# Tuning a minibinder against a glutathione S-transferase family protein

The target is a glutathione S-transferase family protein from Pseudomonadota, possibly a single domain of it.

Target sequence: MITLYHSVSARSFRPLWTLEELGLRHGIDYELRMLPFPPRVHCREYLAINPLGTVPAFFDGDVRMTESAAICQYLVSRHAPSPLEVKPDEPAYGAWLNWLYFGEATLTFPQTLVLRYRHMEPEERRLPQAAEDYQKWFLARLRAVDAALPGCEYLCADRFT

Starting binder, 82 residues: LKKKPNLFTAFILEGPGLFISPENPSLKDIRKGFRLLIKAIRKELGDDKKDLIQYLRAGFKREKEIERKFNPNDEDDEEDDE

Predicted starting complex, target first:
């Protein structure tokens, strides 16, 4: 049984979208557990399930995962054959892997700092210069996405992946 | 050409609604967060990022569609298309 812990608009949306695009059915193929954000503050019982206190938390029998990109890769590989998966022998495989980890590491990191230090911390703990710098850093990194888009309908592999 | 989303689209924005309402974002907050992103892209990257904006908009529409499925009491006008 697949169980996903999700907060609206959070990083856990990534595996949720993957489940839906694979055609897995809520209540039949997977269960969704909704949490307030951040759950480590507003749902301390959750720490018994995921000591990191983060979303996502993902379970597939004995498999436990917390990294959204790893969960997405796990899901598309475990539900093969699937058009969502780019297989190792496909020309686009390297690009597919790189986009996945680019999203998790390169794009997500600066956004987390903007969110924390502009919107979530109490006013006296906010760091407006850091938030501004990391927002500019994130936007500059979007140039790589923009550069990859001309001449294609899909970012990678000429299909939804 | 119309750009279509992929799963990577969800990795571009960490919680557009969270930037509006960190605790309990609504579907309207997701839309507001997306609009803030587009404004920031135009200001910082320039007005000529049509493909990037189309790609992000397609992803935002899919995200809103999926989140509505699991938040049926949330109030947002689905007919507000671009």
């Amino acid at each position: 049984m697949i169980t996903l812990y999700h907060s609206v608009s959070a990083r856990s949306f990534r595996p949720l979208w993957t489940l839906e695009e694979l055609g897995l059915r809520h209540g039949i193929d997977y269960e969704l557990r909704m949490l307030p954000f951040p759950p480590r503050v507003h749902c301390r019982e959750y720490l018994a399930i995921n000591p990191l206190g983060t979303v996502p938390a993902f379970f597939d029998g004995d498999v436990r995962m917390t990294e959204s990109a790893a969960i997405c890769q796990y899901l598309v590989s475990r539900h093969a054959p699937s058009p969502l998966e780019v297989k190792p022998d496909e020309p686009a495989y390297g690009a597919w892997l790189n986009w996945l980890y680019f999203g998790e590491a390169t794009l997500t990191f600066p956004q987390t700092l903007v969110l924390r230090y502009r919107h979530m911390e109490p006013e006296e703990r906010r760091l407006p210069q850091a938030a501004e710098d990391y927002q500019k850093w994130f936007l500059a990194r979007l140039r790589a996405v923009d550069a990859a888009l001309p001449g294609c309908e899909y970012l990678c592999a000429d299909r939804f992946t | 050409l119309k750009k279509k989303p992929n799963l990577f689209t969800a990795f571009i924005l960490e919680g557009p609604g969270l930037f509006i309402s960190p605790e309990n974002p609504s579907l309207k907050d997701i839309r507001k967060g997306f609009r803030l992103l587009i404004k920031a892209i135009r200001k910082e990257l320039g007005d000529d990022k049509k493909d990037l904006i189309q790609y992000l908009r397609a992803g935002f529409k899919r995200e809103k569609e999926i989140e509505r499925k699991f938040n049926p009491n949330d109030e947002d006008d689905e007919e507000d298309d671009e």

All structures and binding changes here are computed predictions, unconfirmed by measurement.

Binder helix 1 sets L7, F8 and F11 against a largely nonpolar surface that includes target W17, W99 and G103. Helix 2 lies along target F138, L139 and L142, while helix 3 runs from target L149 to F13 and E20. Loops reach target E153 and H119. Each trial alters the parent, the best binder so far.

## Trial 1: E63G/K64M

In helix 3, E63 rests on target F13, and K64 makes no lasting contact. The change seems to help predicted binding and is carried forward. G63 only grazes target F13 and W17, and M64 stays free. Shedding the acid may matter, but the two changes cannot be separated.

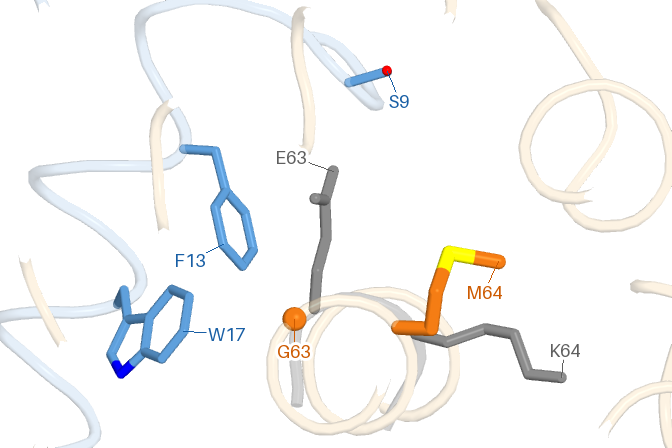
E63G/K64M by target S9, F13 and W17, with old side chains gray, new ones orange and target residues blue. The close-ups each come from a single predicted structure, whose polar contacts are dashed; the description keeps to bonds found in a majority of the models.

## Trial 2: G63K

G63 skims target F13 and W17. Per the model, binding after G63K moves upward, giving a new parent. K63 lies against target S9 and F13 and hydrogen-bonds to S9. Its long, amine-tipped chain probably uses space that glycine leaves empty, without restoring a negative charge.

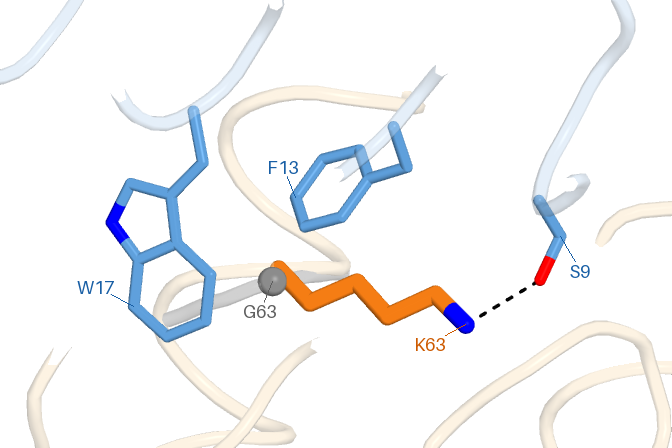
G63K beside target S9, F13 and W17.

## Trial 3: K4R/F11W/I66D

Loop residue K4 pairs with target E153, F11 nestles among target R14, A69, L100, G103 and E104, and I66 covers target F13, L16, W17 and E20. If these changes are introduced, the predicted verdict is severe impairment. R4 and W11 keep their predecessors' contacts, but D66 packs only against target F13 and brings its charge near E20. Repulsion and lost packing are plausible causes, though tryptophan's bulk may contribute.

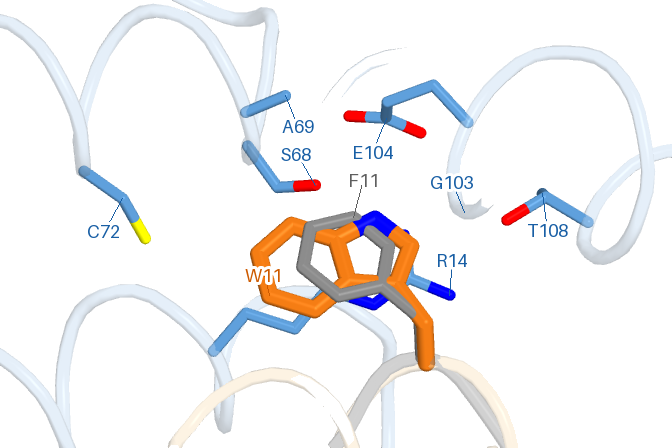
F11W among target R14, A69, C72 and E104.

## Trial 4: F11H/D51I/N71F

F11 fills the site by target G103, D51 touches target L149, and N71 brushes target V8 and M34. The change seems to hurt predicted binding badly. H11 hydrogen-bonds to target R14, T108 and the G103 backbone but leaves A69 and L100. I51 keeps target L149, F71 meets target V8, and the pose shifts. Polar bonds may be a poor trade for phenylalanine's packing, although F11H is not isolated.

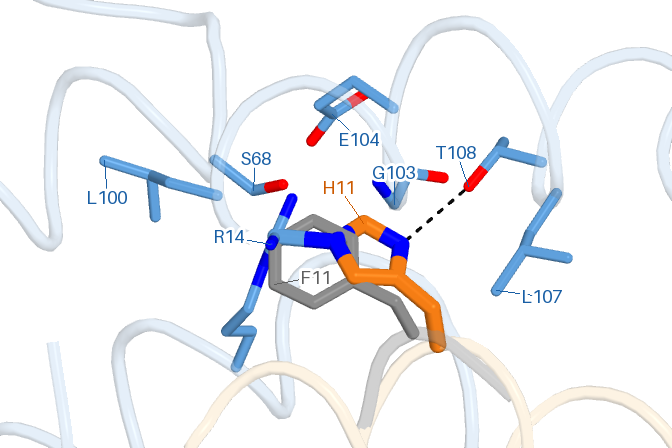
F11H among target R14, G103, E104 and T108.

## Trial 5: F8Q/I20A/Y55R

F8 sits among target W99, F102, G103, L107, V145 and L155. I20 grazes target H119, and Y55 covers target V145, L149 and L155. Modelled binding moves downward relative to the parent. Q8 retains only target W99 and R55 only target L149, while A20 remains marginal. Polar groups probably suit this greasy patch poorly.

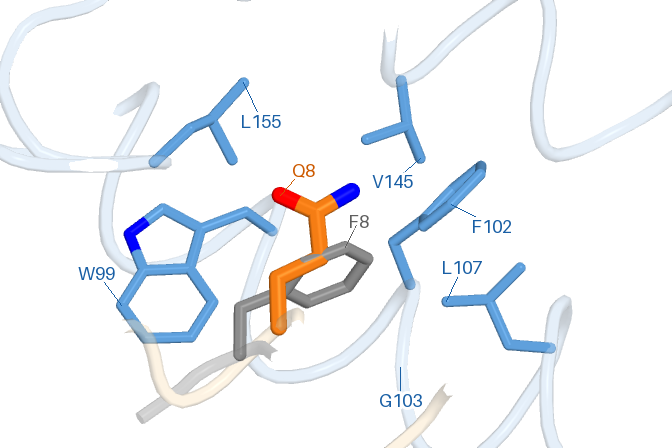
F8Q by target W99, F102, L107 and L155.

## Trial 6: E67R

In helix 3, E67 hydrogen-bonds to target H6 and the S9 backbone and leans on V8 and F13. With E67R, the computed verdict is strong impairment. R67 keeps only target V8. A carboxylate accepts hydrogen bonds where arginine's side chain donates them, which likely explains the loss.

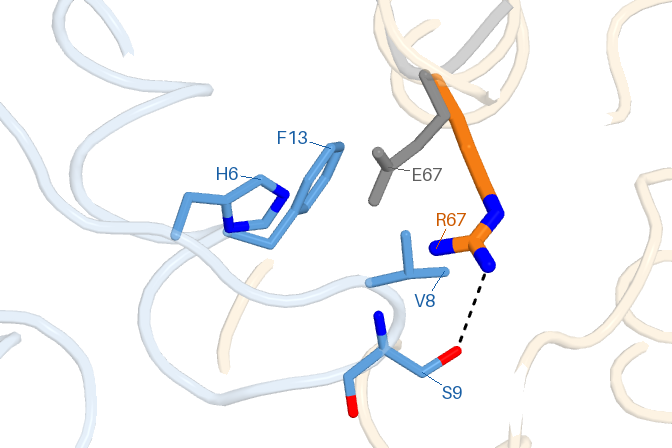
E67R by target H6, V8, S9 and F13.

## Trial 7: P22S

P22, in the loop after helix 1, tucks against target F37, L115, H119 and M120. The change seems to hurt predicted binding greatly. S22 holds no stable contact, and binder G15 loses its bonds to target S9. The proline ring probably provides both nonpolar surface and loop rigidity.

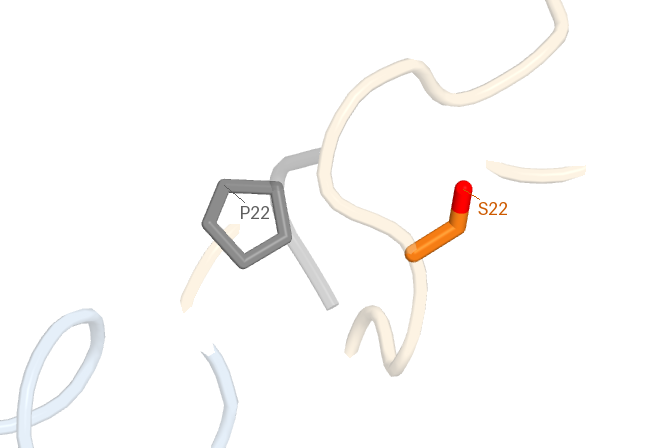
P22S, with the old binder laid onto the new pose and no target residue near enough to draw.

## Trial 8: F8L

F8 occupies the hydrophobic patch around target W99. Per the model, binding moves neither up nor down, so the parent stays. L8 loses target G103 and V145 but keeps W99, F102, L107 and L155. Hydrophobic bulk appears sufficient here, even without a ring.

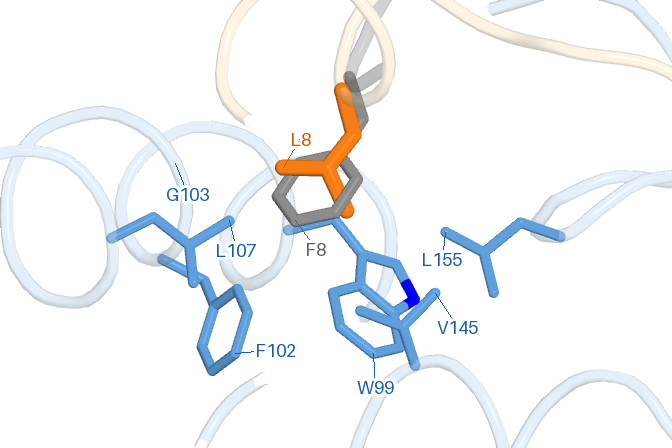
F8L among target W99, F102, L107 and L155.

## Trial 9: A10V/I12L/A40D

A10 fits against target F13, R14 and W17, I12 touches target L142, and A40 skims target L139. The predicted verdict is major impairment. V10 keeps the same partners, L12 switches to target L107, and D40 meets target L139 while hydrogen-bonding to Q135. The contacts offer no clear explanation, though valine may crowd its site or aspartate may sit badly against leucine.

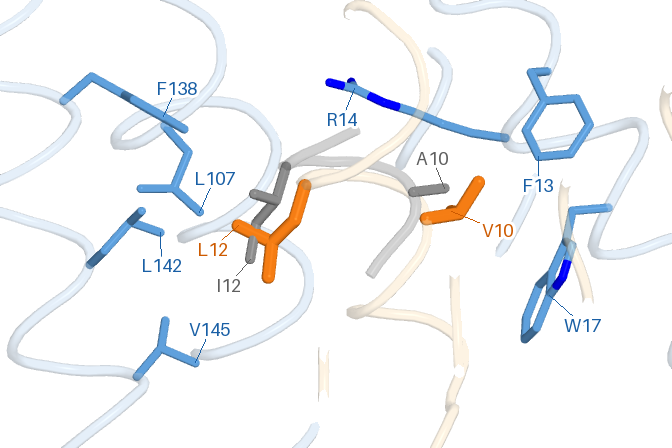
A10V/I12L by target F13, R14, W17, L107 and L142.

## Trial 10: G15A/G17I/L37F

In helix 1, G15 makes backbone bonds to target S9 and G17 grazes target L115. In helix 2, L37 hardly reaches target F138 and L139. The change seems to help predicted binding, and this design becomes the parent. A15 meets target F138 and bonds through its backbone to Q111, F37 covers target F138, L139 and L142, and I17 brushes target H119. Fuller packing and a helix steadied by replacing glycines could both contribute.

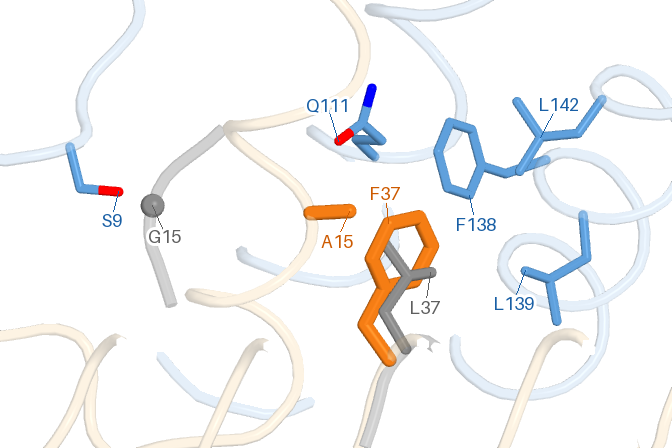
L37F and G15A by target Q111, F138, L139 and L142.

## Trial 11: L7T/F11S/E44I

L7 contacts target W17, T18, L84, F160 and T161, F11 fills the site by target G103, and E44 lies on target K136 and L139. Computed binding moves downward. T7 bonds to the target T161 backbone and S11 to target R14, but both lose packing, and I44 keeps only target L139. Small polar residues probably underfill these sites.

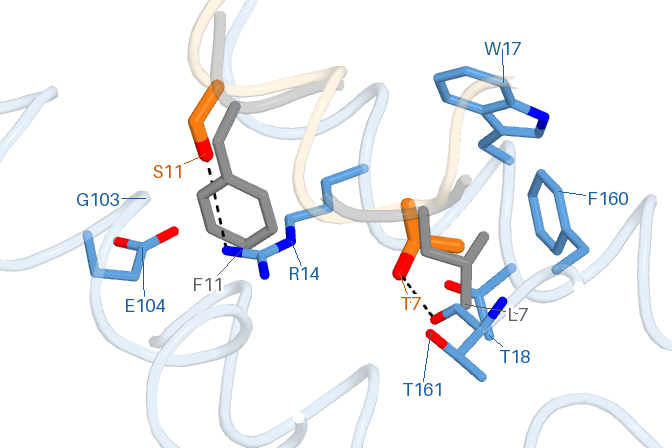
F11S and L7T by target R14, T18, G103 and T161.

## Trial 12: P5F/E14T/E44F

P5 touches target W17, E14 forms a salt bridge with target R14, and E44 rests on target K136 and L139. If all three are changed, the modelled verdict is impairment. F5 adds target F160, F44 adds target A140, and T14 hydrogen-bonds to target R14 and Q111. Losing the salt bridge and some of the binder's N-terminal contacts may outweigh these gains.

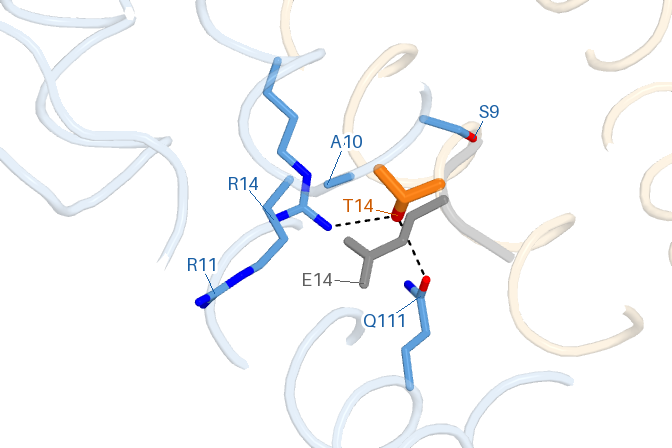
E14T by target R11, R14 and Q111.

## Trial 13: I17G/K63E

I17 brushes target H119, while K63 engages target S9 and F13. Restoring both starting residues seems to hurt predicted binding. G17 remains marginal, and E63 bonds to target S9 and touches F13 but no longer packs against S9. This fits the earlier hint that position 63 disfavors an acid, though glycine may also loosen helix 1.

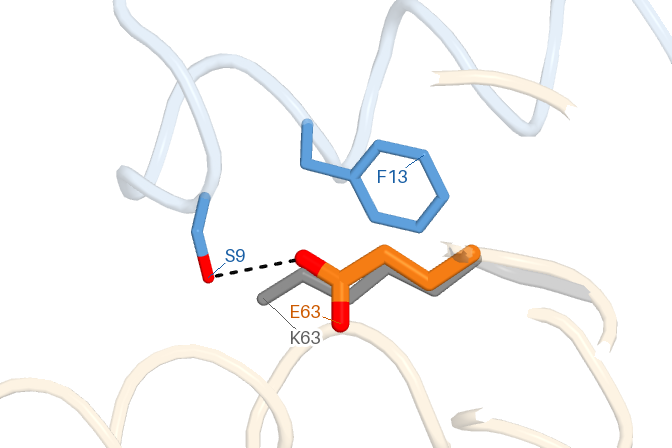
K63E beside target S9 and F13.

## Trial 14: E23H

Loop residue E23 leans on target P38. Per the model, binding holds about level, and the parent stays. H23 keeps target P38 and adds a hydrogen bond to H42, which may merely replace bonds to water.

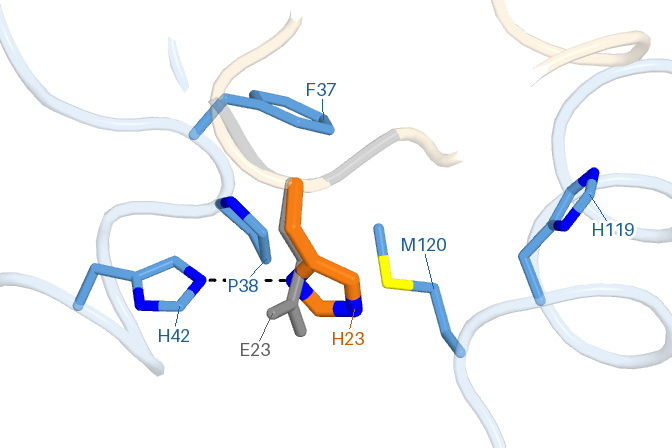
E23H by target F37, P38 and H42.

## Trial 15: K3R

K3 hydrogen-bonds to the backbone of target L149 and C152 and lies against L149. With K3R, the predicted verdict is impairment. R3 keeps the bonds but loses the packing, and binder L1 leaves target C152 and E153. Arginine's broader tip may unsettle the N-terminal loop.

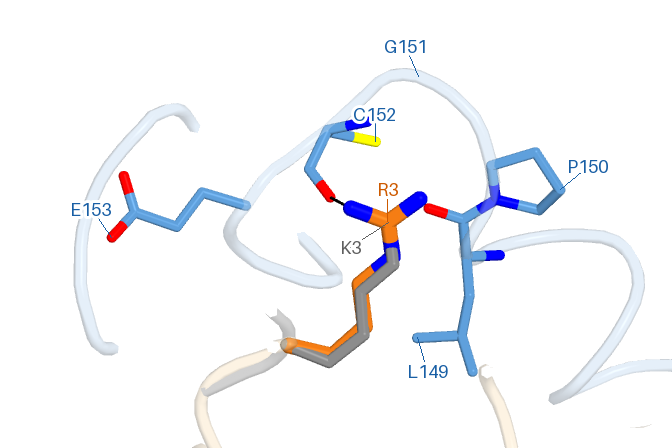
K3R by target L149, C152 and E153.

## Trial 16: E23K

The parent's E23 rests on target P38. The change seems to do nothing to predicted binding and is not kept. K23 only skims target F37 and H42. With acid, histidine and base faring alike, this position looks peripheral.

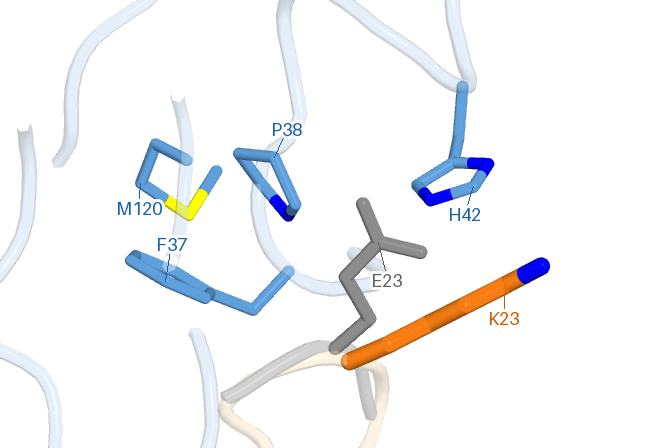
E23K by target F37, P38 and H42.

## What this target wants

The best design comes from trial 10 and carries G15A/G17I/L37F/E63K/K64M relative to the start. It is predicted to bind far better, with a confidently modelled interface.

Final sequence: LKKKPNLFTAFILEAPILFISPENPSLKDIRKGFRLFIKAIRKELGDDKKDLIQYLRAGFKRKMEIERKFNPNDEDDEEDDE

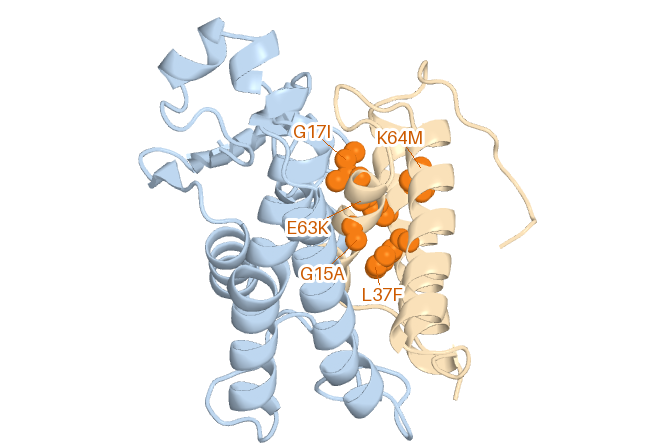
The final complex, with the target pale blue, the binder pale orange and side chains that differ from the start as orange spheres.

The predictions favor a hydrophobic face on binder helix 1, with leucine at 7, phenylalanine or leucine at 8, and phenylalanine at 11, supported elsewhere by F37, Y55 and I66. They also lean toward alanine at 10, an acid at 14, and alanine and isoleucine over glycine at 15 and 17. Most of these preferences are inferred from grouped changes.

Single changes give firmer support to lysine at 3 and 63, proline at 22, and glutamate at 67, facing target H6 and S9. Position 23 tolerates either charge.

The predictions argue against polar residues in the hydrophobic sites, an acid beside target E20, and trading nonpolar packing for extra hydrogen bonds.